The target is a cell division protein from Bacilli, and the sequence used here may be just one of its domains. The binding site combines helices with a neighbouring stretch of strand and loop, and the binder is a 119-residue nanobody.

Target sequence: MMPVIIHITYIKAPIEVCFNLARSVEAHMKTTSQTNERAVDGVITGLFEKGDCVTWEATHFGVKQRLTAKIIEMVRPNFFIDVQVKGAFQSFTHTHEFTEIHYGTMMKDTFVYHAPFGIIGRVADKLFLEKYMQGFIESRSNELKHLAELRMREMKSE

Starting nanobody: EVQLVESGGGLVQAGGSLRLSCAASGFTFSSHTMGWYRQAPGKQRVVVASIDTDGDPQYPDSVKGRFTISRDNAKNTVYLQMNSLKPEDTAVYYCAKIATYYRNDKNHWGQGTQVTVSS

The predicted pose of the binder on its target:
């Protein structure tokens, strides 16, 4: 059974701001302070579009690792989907969904993956990886929320 | 209206150098990330350099160490210094104003300048 991680974030910002923030290379790098994630190949700046590939280099467990993802679907401003093309997982799919609500945006992240081959595939390692990925997604989502809400304060002062 | 005009392309032998320039107008240049993209025949347009508003550059691995992007905010100009050129660098090079995440925005492109690297 493939682990499924679902995280919902409520953001006091318009849906278009949240959607564009989630597909921004620059915002991604700003919201991954724990892993120092950087775009090193493919689309290294600006906003992702359907069909774009990006190679991320990040530090996990003290080791620099690379992961190449591709945007396979995008419907603005409601969702986009990226998948692993090359990396440590056997596979992953990350669905980003955005719904307009009374006071802003509900952002829903659904991450479905197969653990890496070998020793990492053991039951204990799978539970550890799931907890790690849950924490990582929660942290990134909270940083994205903070950045979106900060941007709204800046726009009001303009 | 956003206008981006590239110059400096041409024919050069492998191992050679070229410096591209892009004159920008119609927007507040100092407030935008700028980039250089290239498109070889039959291929997708891909980024080869970007430079943010603080002057911090980024490069994909394929050109890192060979290409240098810089900007002159007083002249509304972005540059690409290309060294150690290879035949695989042959492409039309486009200057770009990079879309921001807080607007319904798209990249804006110049008309492009041809760079041809002969072996």
């Amino acid at each position: 059974m493939m682990p499924v991680i679902i995280h919902i974030t409520y953001i006091k910002a318009p849906i278009e701001v949240c959607f564009n923030l989630a597909r921004s290379v620059e915002a991604h790098m700003k919201t991954t302070s724990q892993t120092n994630e950087r775009a090193v190949d493919g689309v290294i700046t600006g906003l992702f579009e359907k069909g774009d590939c990006v190679t991320w280099e990040a530090t996990h467990f003290g080791v620099k690792q690379r992961l190449t993802a591709k945007i396979i679907e995008m419907v603005r401003p409601n969702f986009f989907i990226d998948v692993q093309v090359k990396g440590a997982f056997q596979s992953f799919t990350h669905t980003h969904e955005f719904t307009e609500i009374h006071y802003g945006t509900m952002m829903k992240d659904t991450f479905v993956y197969h653990a890496p081959f070998g020793i990492i595939g053991r039951v204990a390692d799978k539970l550890f990886l799931e907890k790690y990925m849950q924490g990582f997604i929660e942290s990134r989502s909270n940083e994205l929320k903070h950045l979106a809400e900060l941007r709204m304060r800046e726009m009001k002062s303009e | 209206e956003v206008q981006l005009v590239e110059s400096g392309g041409g024919l050069v032998q492998a191992g050679g150098s070229l410096r591209l320039s892009c004159a920008a107008s119609g927007f507040t240049f100092s407030s935008h990330t700028m980039g250089w993209y290239r498109q070889a025949p039959g291929k997708q347009r891909v980024v080869v350099a970007s430079i943010d508003t603080d002057g911090d550059p980024q490069y994909p691995d394929s050109v890192k160490g060979r290409f240098t992007i810089s900007r002159d905010n007083a002249k509304n100009t972005v540059y690409l210094q290309m060294n150690s050129l290879k035949p695989e660098d042959t492409a039309v090079y486009y200057c770009a104003k990079i879309a921001t995440y807080y607007r319904n925005d798209k990249n804006h492109w110049g008309q492009g300048t041809q760079v041809t690297v002969s072996s």

Numbering is sequential along each chain and follows no antibody scheme. CDR1, CDR2 and CDR3 are the nanobody's binding loops. All structures and binding outcomes here are computed, not measured. Each variant is built on and compared with the working design, the best so far, which is initially the starting nanobody.

## Variant 1: positions 99 and 101

Problem: Is p.Ala99Tyr with p.Tyr101Phe a gain or a loss for binding?

Solution: A predicted loss. In the working design, CDR3's Ala99 rests on target Leu47, while Tyr101 lies against target Asn20, Leu21, Ser24 and Ala27. The variant cannot be placed reliably on the target, so its contacts are unknown. Tyrosine may be too large for alanine's spot, although position 101 also loses its hydroxyl.

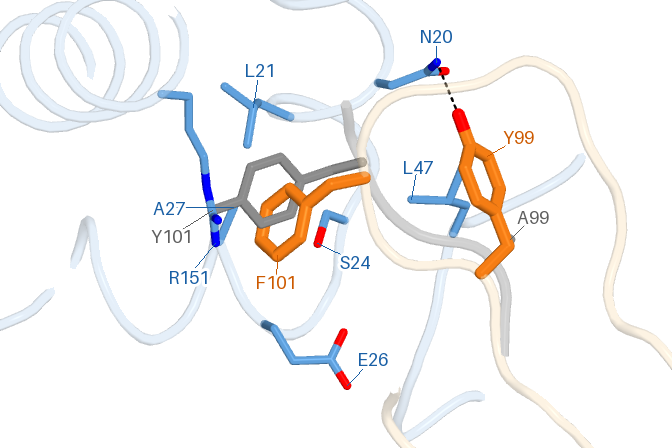
Close-up of p.Ala99Tyr and p.Tyr101Phe, with old side chains gray, new ones orange, and target residues, including Asn20, Leu21 and Leu47, blue. In every panel, a dashed line is a polar contact in that particular model; the discussion ignores those that don't recur across predictions.

## Variant 2: position 101

Problem: Does p.Tyr101Ile reduce the binder's hold on the target?

Solution: No, the predicted hold is about the same. Isoleucine keeps the packing against target Asn20 and Leu21. It gives up target Ser24 and Ala27, but meets Arg151 and makes a backbone hydrogen bond to Asn20. An aromatic ring therefore seems dispensable here. With no gain, the working design keeps tyrosine.

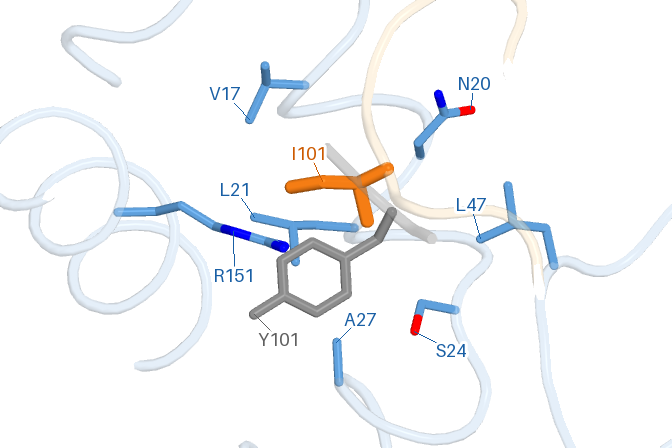
p.Tyr101Ile beside target Asn20, Leu21, Ser24, Ala27 and Arg151.

## Variant 3: positions 101 and 103

Problem: What do p.Tyr101Leu and p.Arg103Gln do to complex formation?

Solution: Complex formation is predicted to be disfavoured. Both original residues engage target Asn20, Tyr101 by packing and Arg103 through a backbone hydrogen bond, and no dependable pose emerges after the change. Since isoleucine is tolerated at 101, the cause could be leucine's different shape, the lost positive charge at 103, or both.

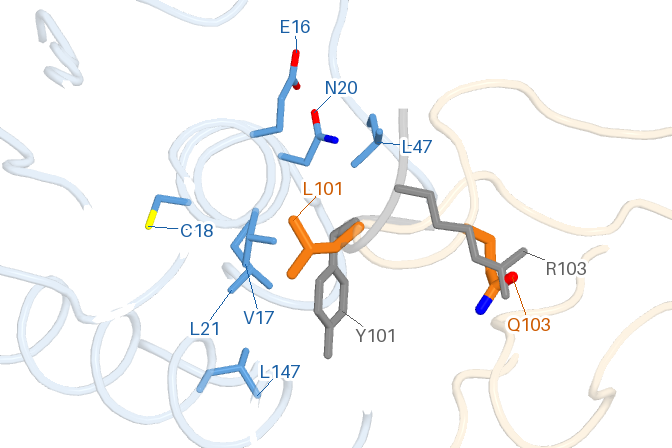
p.Tyr101Leu and p.Arg103Gln with target Glu16, Val17, Asn20 and Leu21.

## Variant 4: positions 50 and 59

Problem: True or false: p.Ser50Asp with p.Tyr59Asn changes binding very little?

Solution: False; predicted binding deteriorates. In CDR2, Ser50 sits against target Thr45, and Tyr59 grazes target Val40 and Ile44. The variant has no convincing bound arrangement. Burying a charge against threonine could be costly, but the loss of the tyrosine ring may matter too.

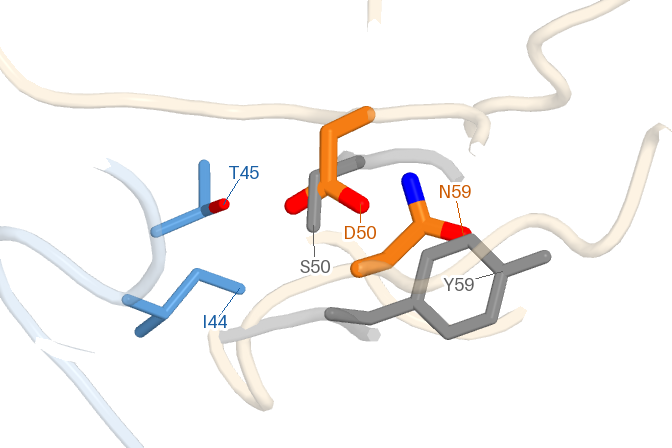
p.Ser50Asp and p.Tyr59Asn near target Ile44 and Thr45.

## Variant 5: positions 50 and 58

Problem: Is p.Ser50Phe with p.Gln58Arg deleterious to binding?

Solution: Yes, it is predicted to be deleterious. Ser50 originally meets target Thr45, and Gln58, also in CDR2, leans on target Met29. Both replacements are larger, so crowding is plausible, but the modelled complex is too uncertain to show it.

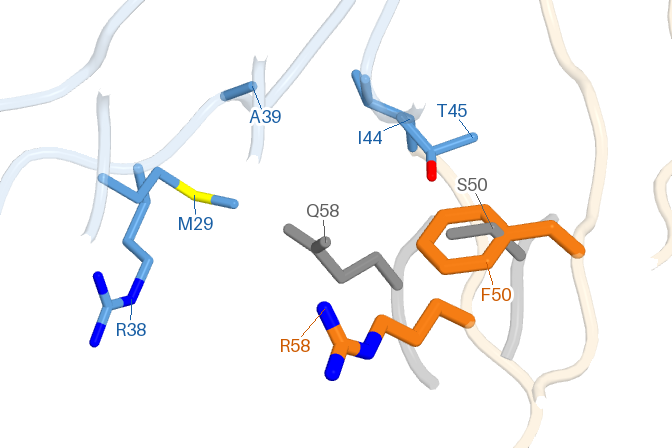
p.Ser50Phe and p.Gln58Arg with target Met29, Arg38, Ile44 and Thr45.

## Variant 6: positions 33 and 102

Problem: Could p.Thr33Asp with p.Tyr102Leu give a tighter hold?

Solution: No, a looser hold is predicted. CDR1's Thr33 brushes target Glu26 and Thr45, while CDR3's Tyr102 lies against target Arg151. Aspartate might repel the glutamate, and leucine lacks the flat ring that often suits arginine. Without a reliable pose for the variant, both ideas remain guesses.

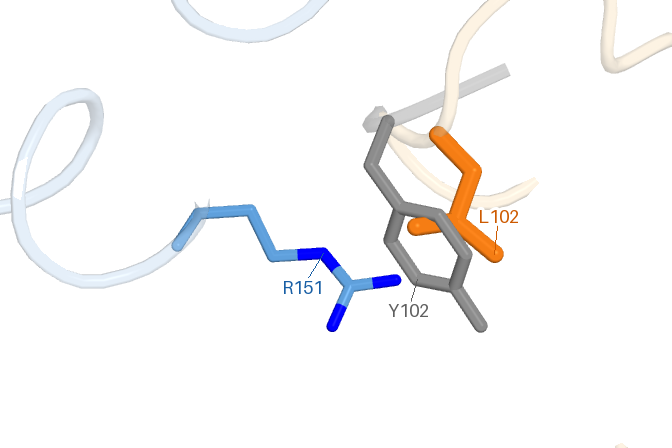
p.Tyr102Leu beside target Arg151.

## Variant 7: positions 99 and 101

Problem: Is p.Ala99Leu with p.Tyr101Phe a gain or a loss?

Solution: A computed loss, again without a trustworthy pose. As in variant 1, a larger residue replaces the alanine touching target Leu47, which suggests that room there is limited. Both variants also carry Phe101, however, so neither isolates position 99.

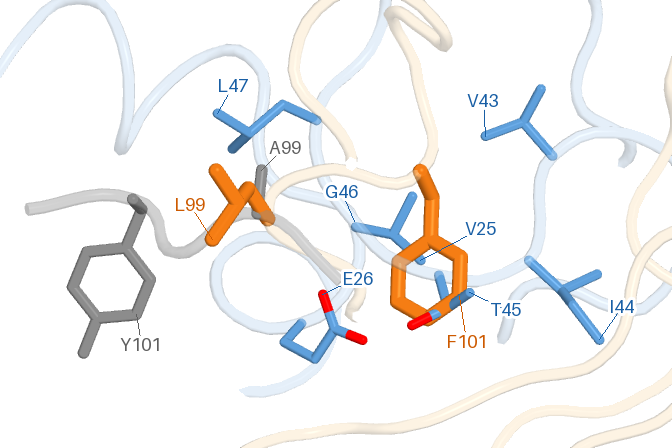
p.Ala99Leu and p.Tyr101Phe laid onto the earlier design's pose, with target Glu26, Thr45, Gly46 and Leu47.

## Variant 8: positions 58 and 98

Problem: Do p.Gln58Tyr and p.Ile98His weaken the binder's hold?

Solution: Yes, the predicted hold is reduced. Gln58 contacts target Met29 and CDR3's Ile98 contacts target Thr45, but where their replacements sit is unresolved. Rigid rings may fit these places less well than the original side chains do.

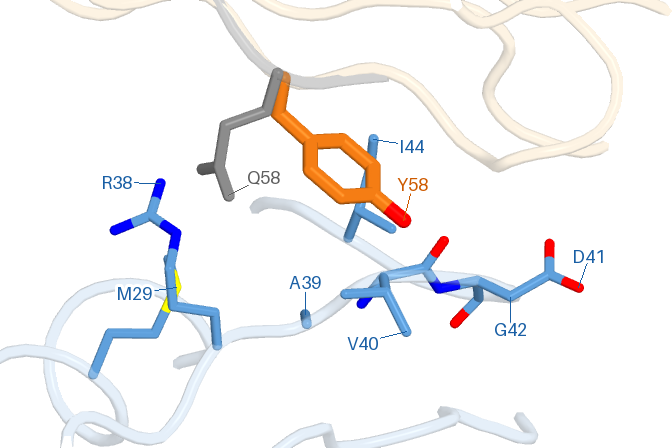
p.Gln58Tyr laid onto the earlier design's pose, near target Met29, Arg38, Ala39 and Ile44.

## Variant 9: positions 58 and 105

Problem: How do p.Gln58Asn and p.Asp105Asn affect complex formation?

Solution: Complex formation is predicted to be favoured. Where Gln58 leans on target Met29, Asn58 hydrogen-bonds to target Arg38 and the backbone of Ala39 and Ile44, and also packs against Ile44. Being one carbon shorter apparently lines its amide up with this strand and loop.

In CDR3, Asp105 has no lasting target contact, while Asn105 lightly touches target Asn20, Leu47 and Arg76. The two contributions cannot be separated, and both substitutions enter the working design.

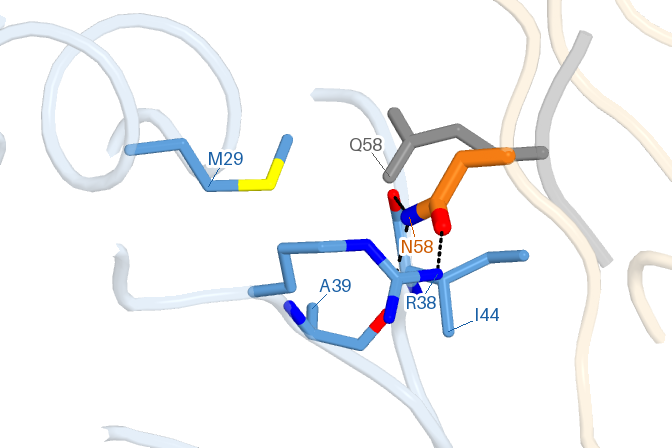
p.Gln58Asn among target Met29, Arg38, Ala39 and Ile44.

## Variant 10: positions 52 and 102

Problem: True or false: p.Asp52Arg with p.Tyr102Ala makes little difference to binding?

Solution: False; modelled binding worsens. CDR2's Asp52 forms a salt bridge with target Lys30, whereas Arg52 only skims target Met29, and binder Asp54 loses its bridge to that lysine too. Ala102 trades tyrosine's packing against target Arg151 for glancing contact with it and Asn20.

Binder Pro60 gains contact with target Asp41, but like charges also draw together: binder Asp61 with target Asp41, and binder Lys64 with target Arg66. Lost packing and poorer charge pairing could both contribute.

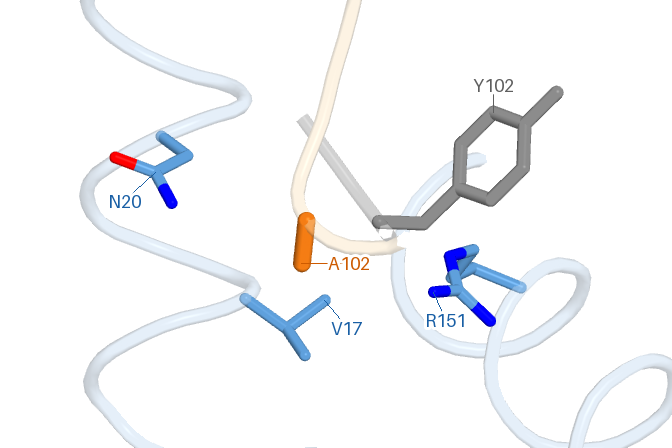
p.Tyr102Ala with target Val17, Asn20 and Arg151.

## Variant 11: position 100

Problem: Is p.Thr100Asp deleterious to binding?

Solution: No, it is predicted to be advantageous, and it joins the working design. Threonine and aspartate both merely graze target Leu47, so direct contacts do not explain the gain. Nearby binder Tyr102 picks up packing against target Val17, hinting that CDR3 settles differently.

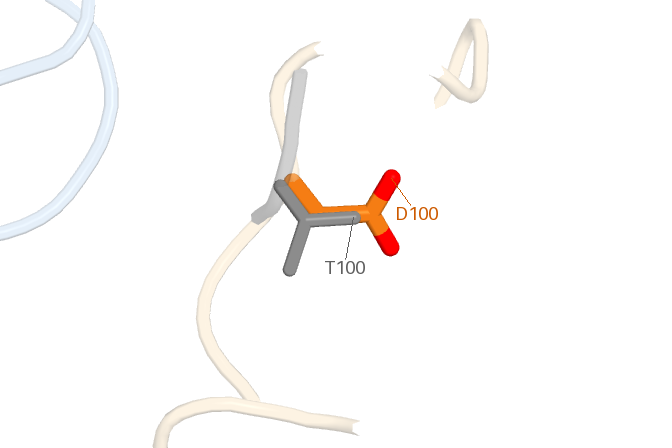
p.Thr100Asp, with no target residue close enough to be drawn.

## Variant 12: positions 54 and 58

Problem: Could p.Asp54Glu with p.Asn58Met tighten the hold?

Solution: No, the hold is expected to loosen. In the current working design, Asn58 touches target Met29 and hydrogen-bonds to the backbone of Ala39 and Ile44. Met58 packs against the same residues without those bonds, suggesting that nonpolar contact is a poor substitute.

Glu54 may share the blame: it makes no steady contact, and the bridges from binder positions 52 and 54 to target Lys30 disappear. Binder Pro57 also loses its backbone hydrogen bond to target Arg38. Pro60 shifts from target Ile44 to Asp41, which now lies near the like-charged binder Asp61.

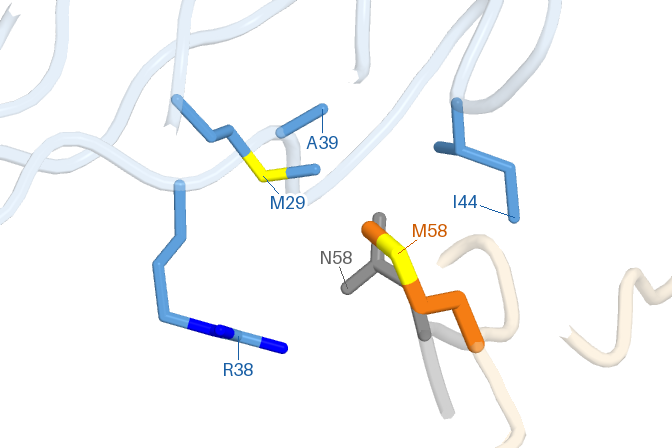
p.Asn58Met beside target Met29, Arg38, Ala39 and Ile44.

## Variant 13: position 58

Problem: Is p.Asn58Ser a gain or a loss?

Solution: A predicted loss. Serine hydrogen-bonds to target Arg38 but gives up the Met29 packing and the bonds to the Ala39 and Ile44 backbone. Binder Tyr102 also slips off target Val17. This single substitution shows that asparagine matters to the prediction, probably because its amide bridges backbone groups that a short hydroxyl cannot.

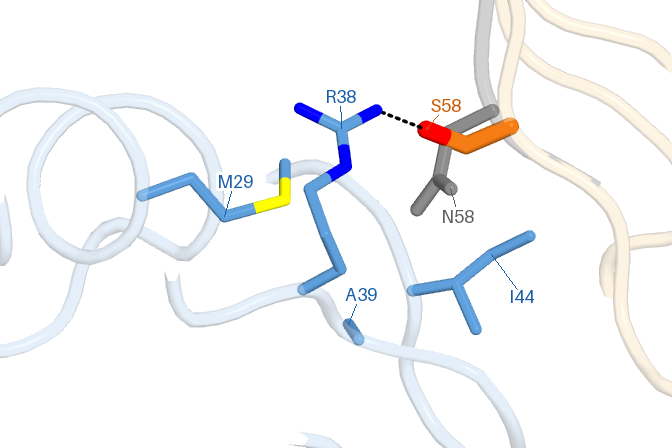
p.Asn58Ser beside target Met29, Arg38, Ala39 and Ile44.

## Variant 14: positions 50 and 101

Problem: Do p.Ser50His and p.Tyr101His reduce the binder's hold?

Solution: Yes, the predicted hold is greatly reduced. In the working design, Ser50 meets target Thr45, while Tyr101 packs against target Asn20, Leu21, Ser24 and Arg151 and hydrogen-bonds to that arginine. No credible pose remains. Histidine may be too bulky at 50 and too polar at 101, disturbing both loops at once.

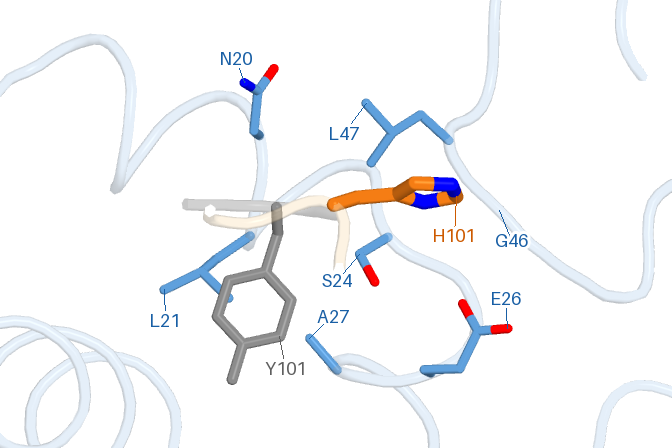
p.Tyr101His with target Asn20, Leu21, Ser24 and Leu47.

## Variant 15: positions 57 and 104

Problem: What happens to complex formation with p.Pro57Thr and p.Asn104Asp?

Solution: It is predicted to be essentially unaffected, so neither substitution is kept. In CDR2, Thr57 preserves proline's hydrogen bond to target Arg38, as is reasonable for a backbone interaction. In CDR3, Asp104 loses asparagine's hydrogen bond to target Arg76, while Tyr101 gains contact with target Val17. These changes may be minor, or they may cancel.

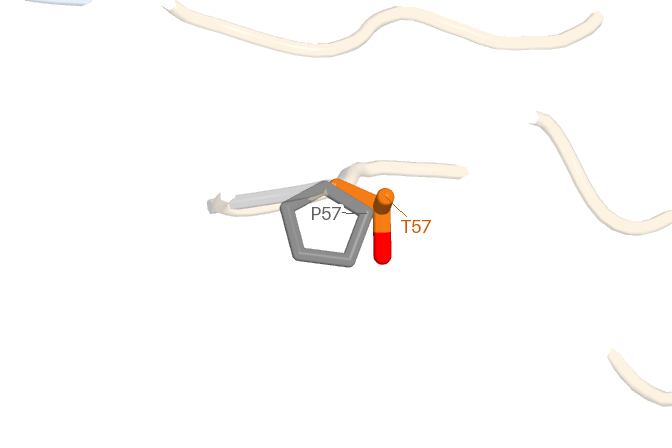
p.Pro57Thr, with no target residue near enough to be shown.

## Variant 16: positions 52 and 98

Problem: True or false: p.Asp52Asn with p.Ile98Val changes binding very little?

Solution: False; predicted binding improves, and both are carried forward. The smaller Val98 still rests on target Thr45. Asn52 has no steady target contact, and the salt bridges from positions 52 and 54 to target Lys30 vanish, as does Pro57's bond to target Arg38.

Meanwhile, binder Asn58 moves its packing from target Met29 to Ile44. Target Asp41 gains packing from binder Pro60 and a backbone hydrogen bond with binder Asp61. The nanobody may seat better along this stretch, though the Pro60 contact also appears in losing variants and cannot explain the gain alone.

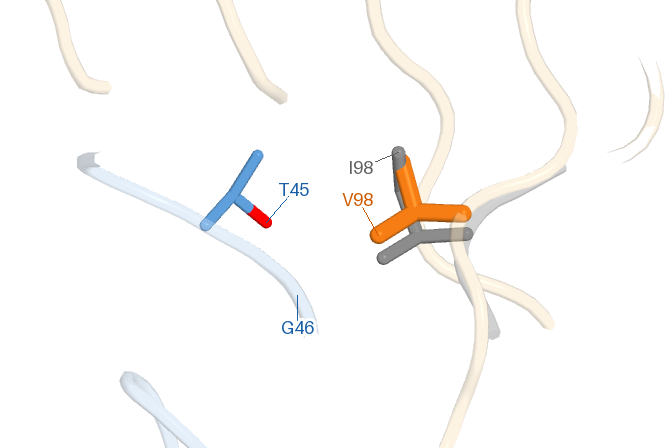
p.Ile98Val next to target Thr45 and Gly46.

## Variant 17: positions 102 and 104

Problem: Is p.Tyr102Trp with p.Asn104Asp deleterious to binding?

Solution: No, the pair is computed to be advantageous, and both are kept. At this stage Tyr102 packs only against target Arg151, whereas Trp102 spans target Val17, Arg151 and Met155. Its broad ring plausibly suits this helical patch of nonpolar side chains and arginine. Neither residue at 104 makes steady contact, so the contacts point toward tryptophan, although it is never tested alone.

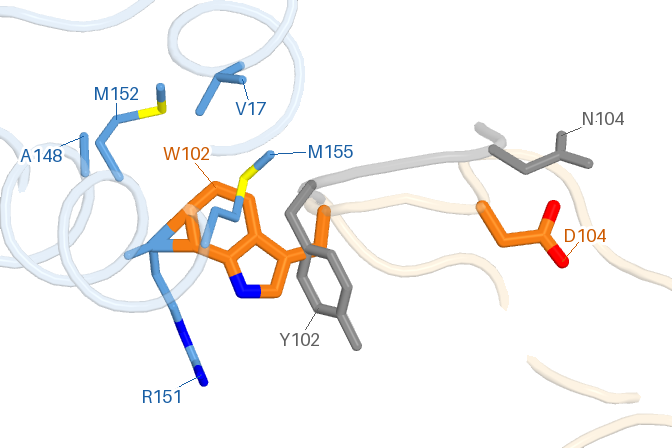
p.Tyr102Trp and p.Asn104Asp with target Val17, Arg151, Met152 and Met155.

## What the target wants

Variant 17 is the best design overall, with far better predicted binding than the start and a confidently modelled interface. It carries p.Asp52Asn, p.Gln58Asn, p.Ile98Val, p.Thr100Asp, p.Tyr102Trp, p.Asn104Asp and p.Asp105Asn.

Final sequence: EVQLVESGGGLVQAGGSLRLSCAASGFTFSSHTMGWYRQAPGKQRVVVASINTDGDPNYPDSVKGRFTISRDNAKNTVYLQMNSLKPEDTAVYYCAKVADYWRDNKNHWGQGTQVTVSS

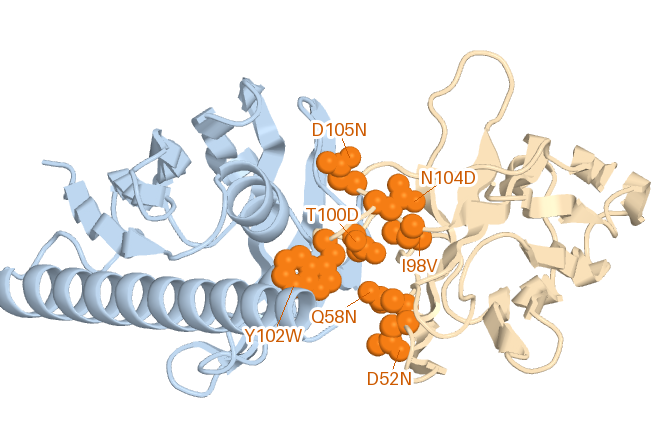
The whole final complex, with the target pale blue, the binder pale orange, and side chains that differ from the start as orange spheres.

Along the target's strand and loop, the predictions favour compact side chains and a well-placed amide. Binder Asn58 bonds to the backbone of target Ala39 and joins framework Val47 against target Ile44. Ser50 and Val98 cover target Thr45, and Ala99 meets target Leu47. Framework Pro60 and Asp61 lie against target Asp41, and Asp61, despite that like charge, forms a salt bridge with target Arg66.

On the helices, the predictions favour large hydrophobic side chains. Binder Trp102 covers target Val17, Arg151 and Met155, while Tyr101, where isoleucine is tolerated in the starting design, lies against target Asn20, Leu21 and Leu147. Binder Arg103 pairs with target Glu158, and Asp100 seems to help indirectly. Salt bridges to target Lys30 appear optional.

The clearest thing to avoid is trading binder Asn58 for serine. More tentatively, because the evidence comes from paired substitutions, the predictions disfavour bulk at 58 or 99, bulk or charge at 50, and losing the aromatic ring at 102.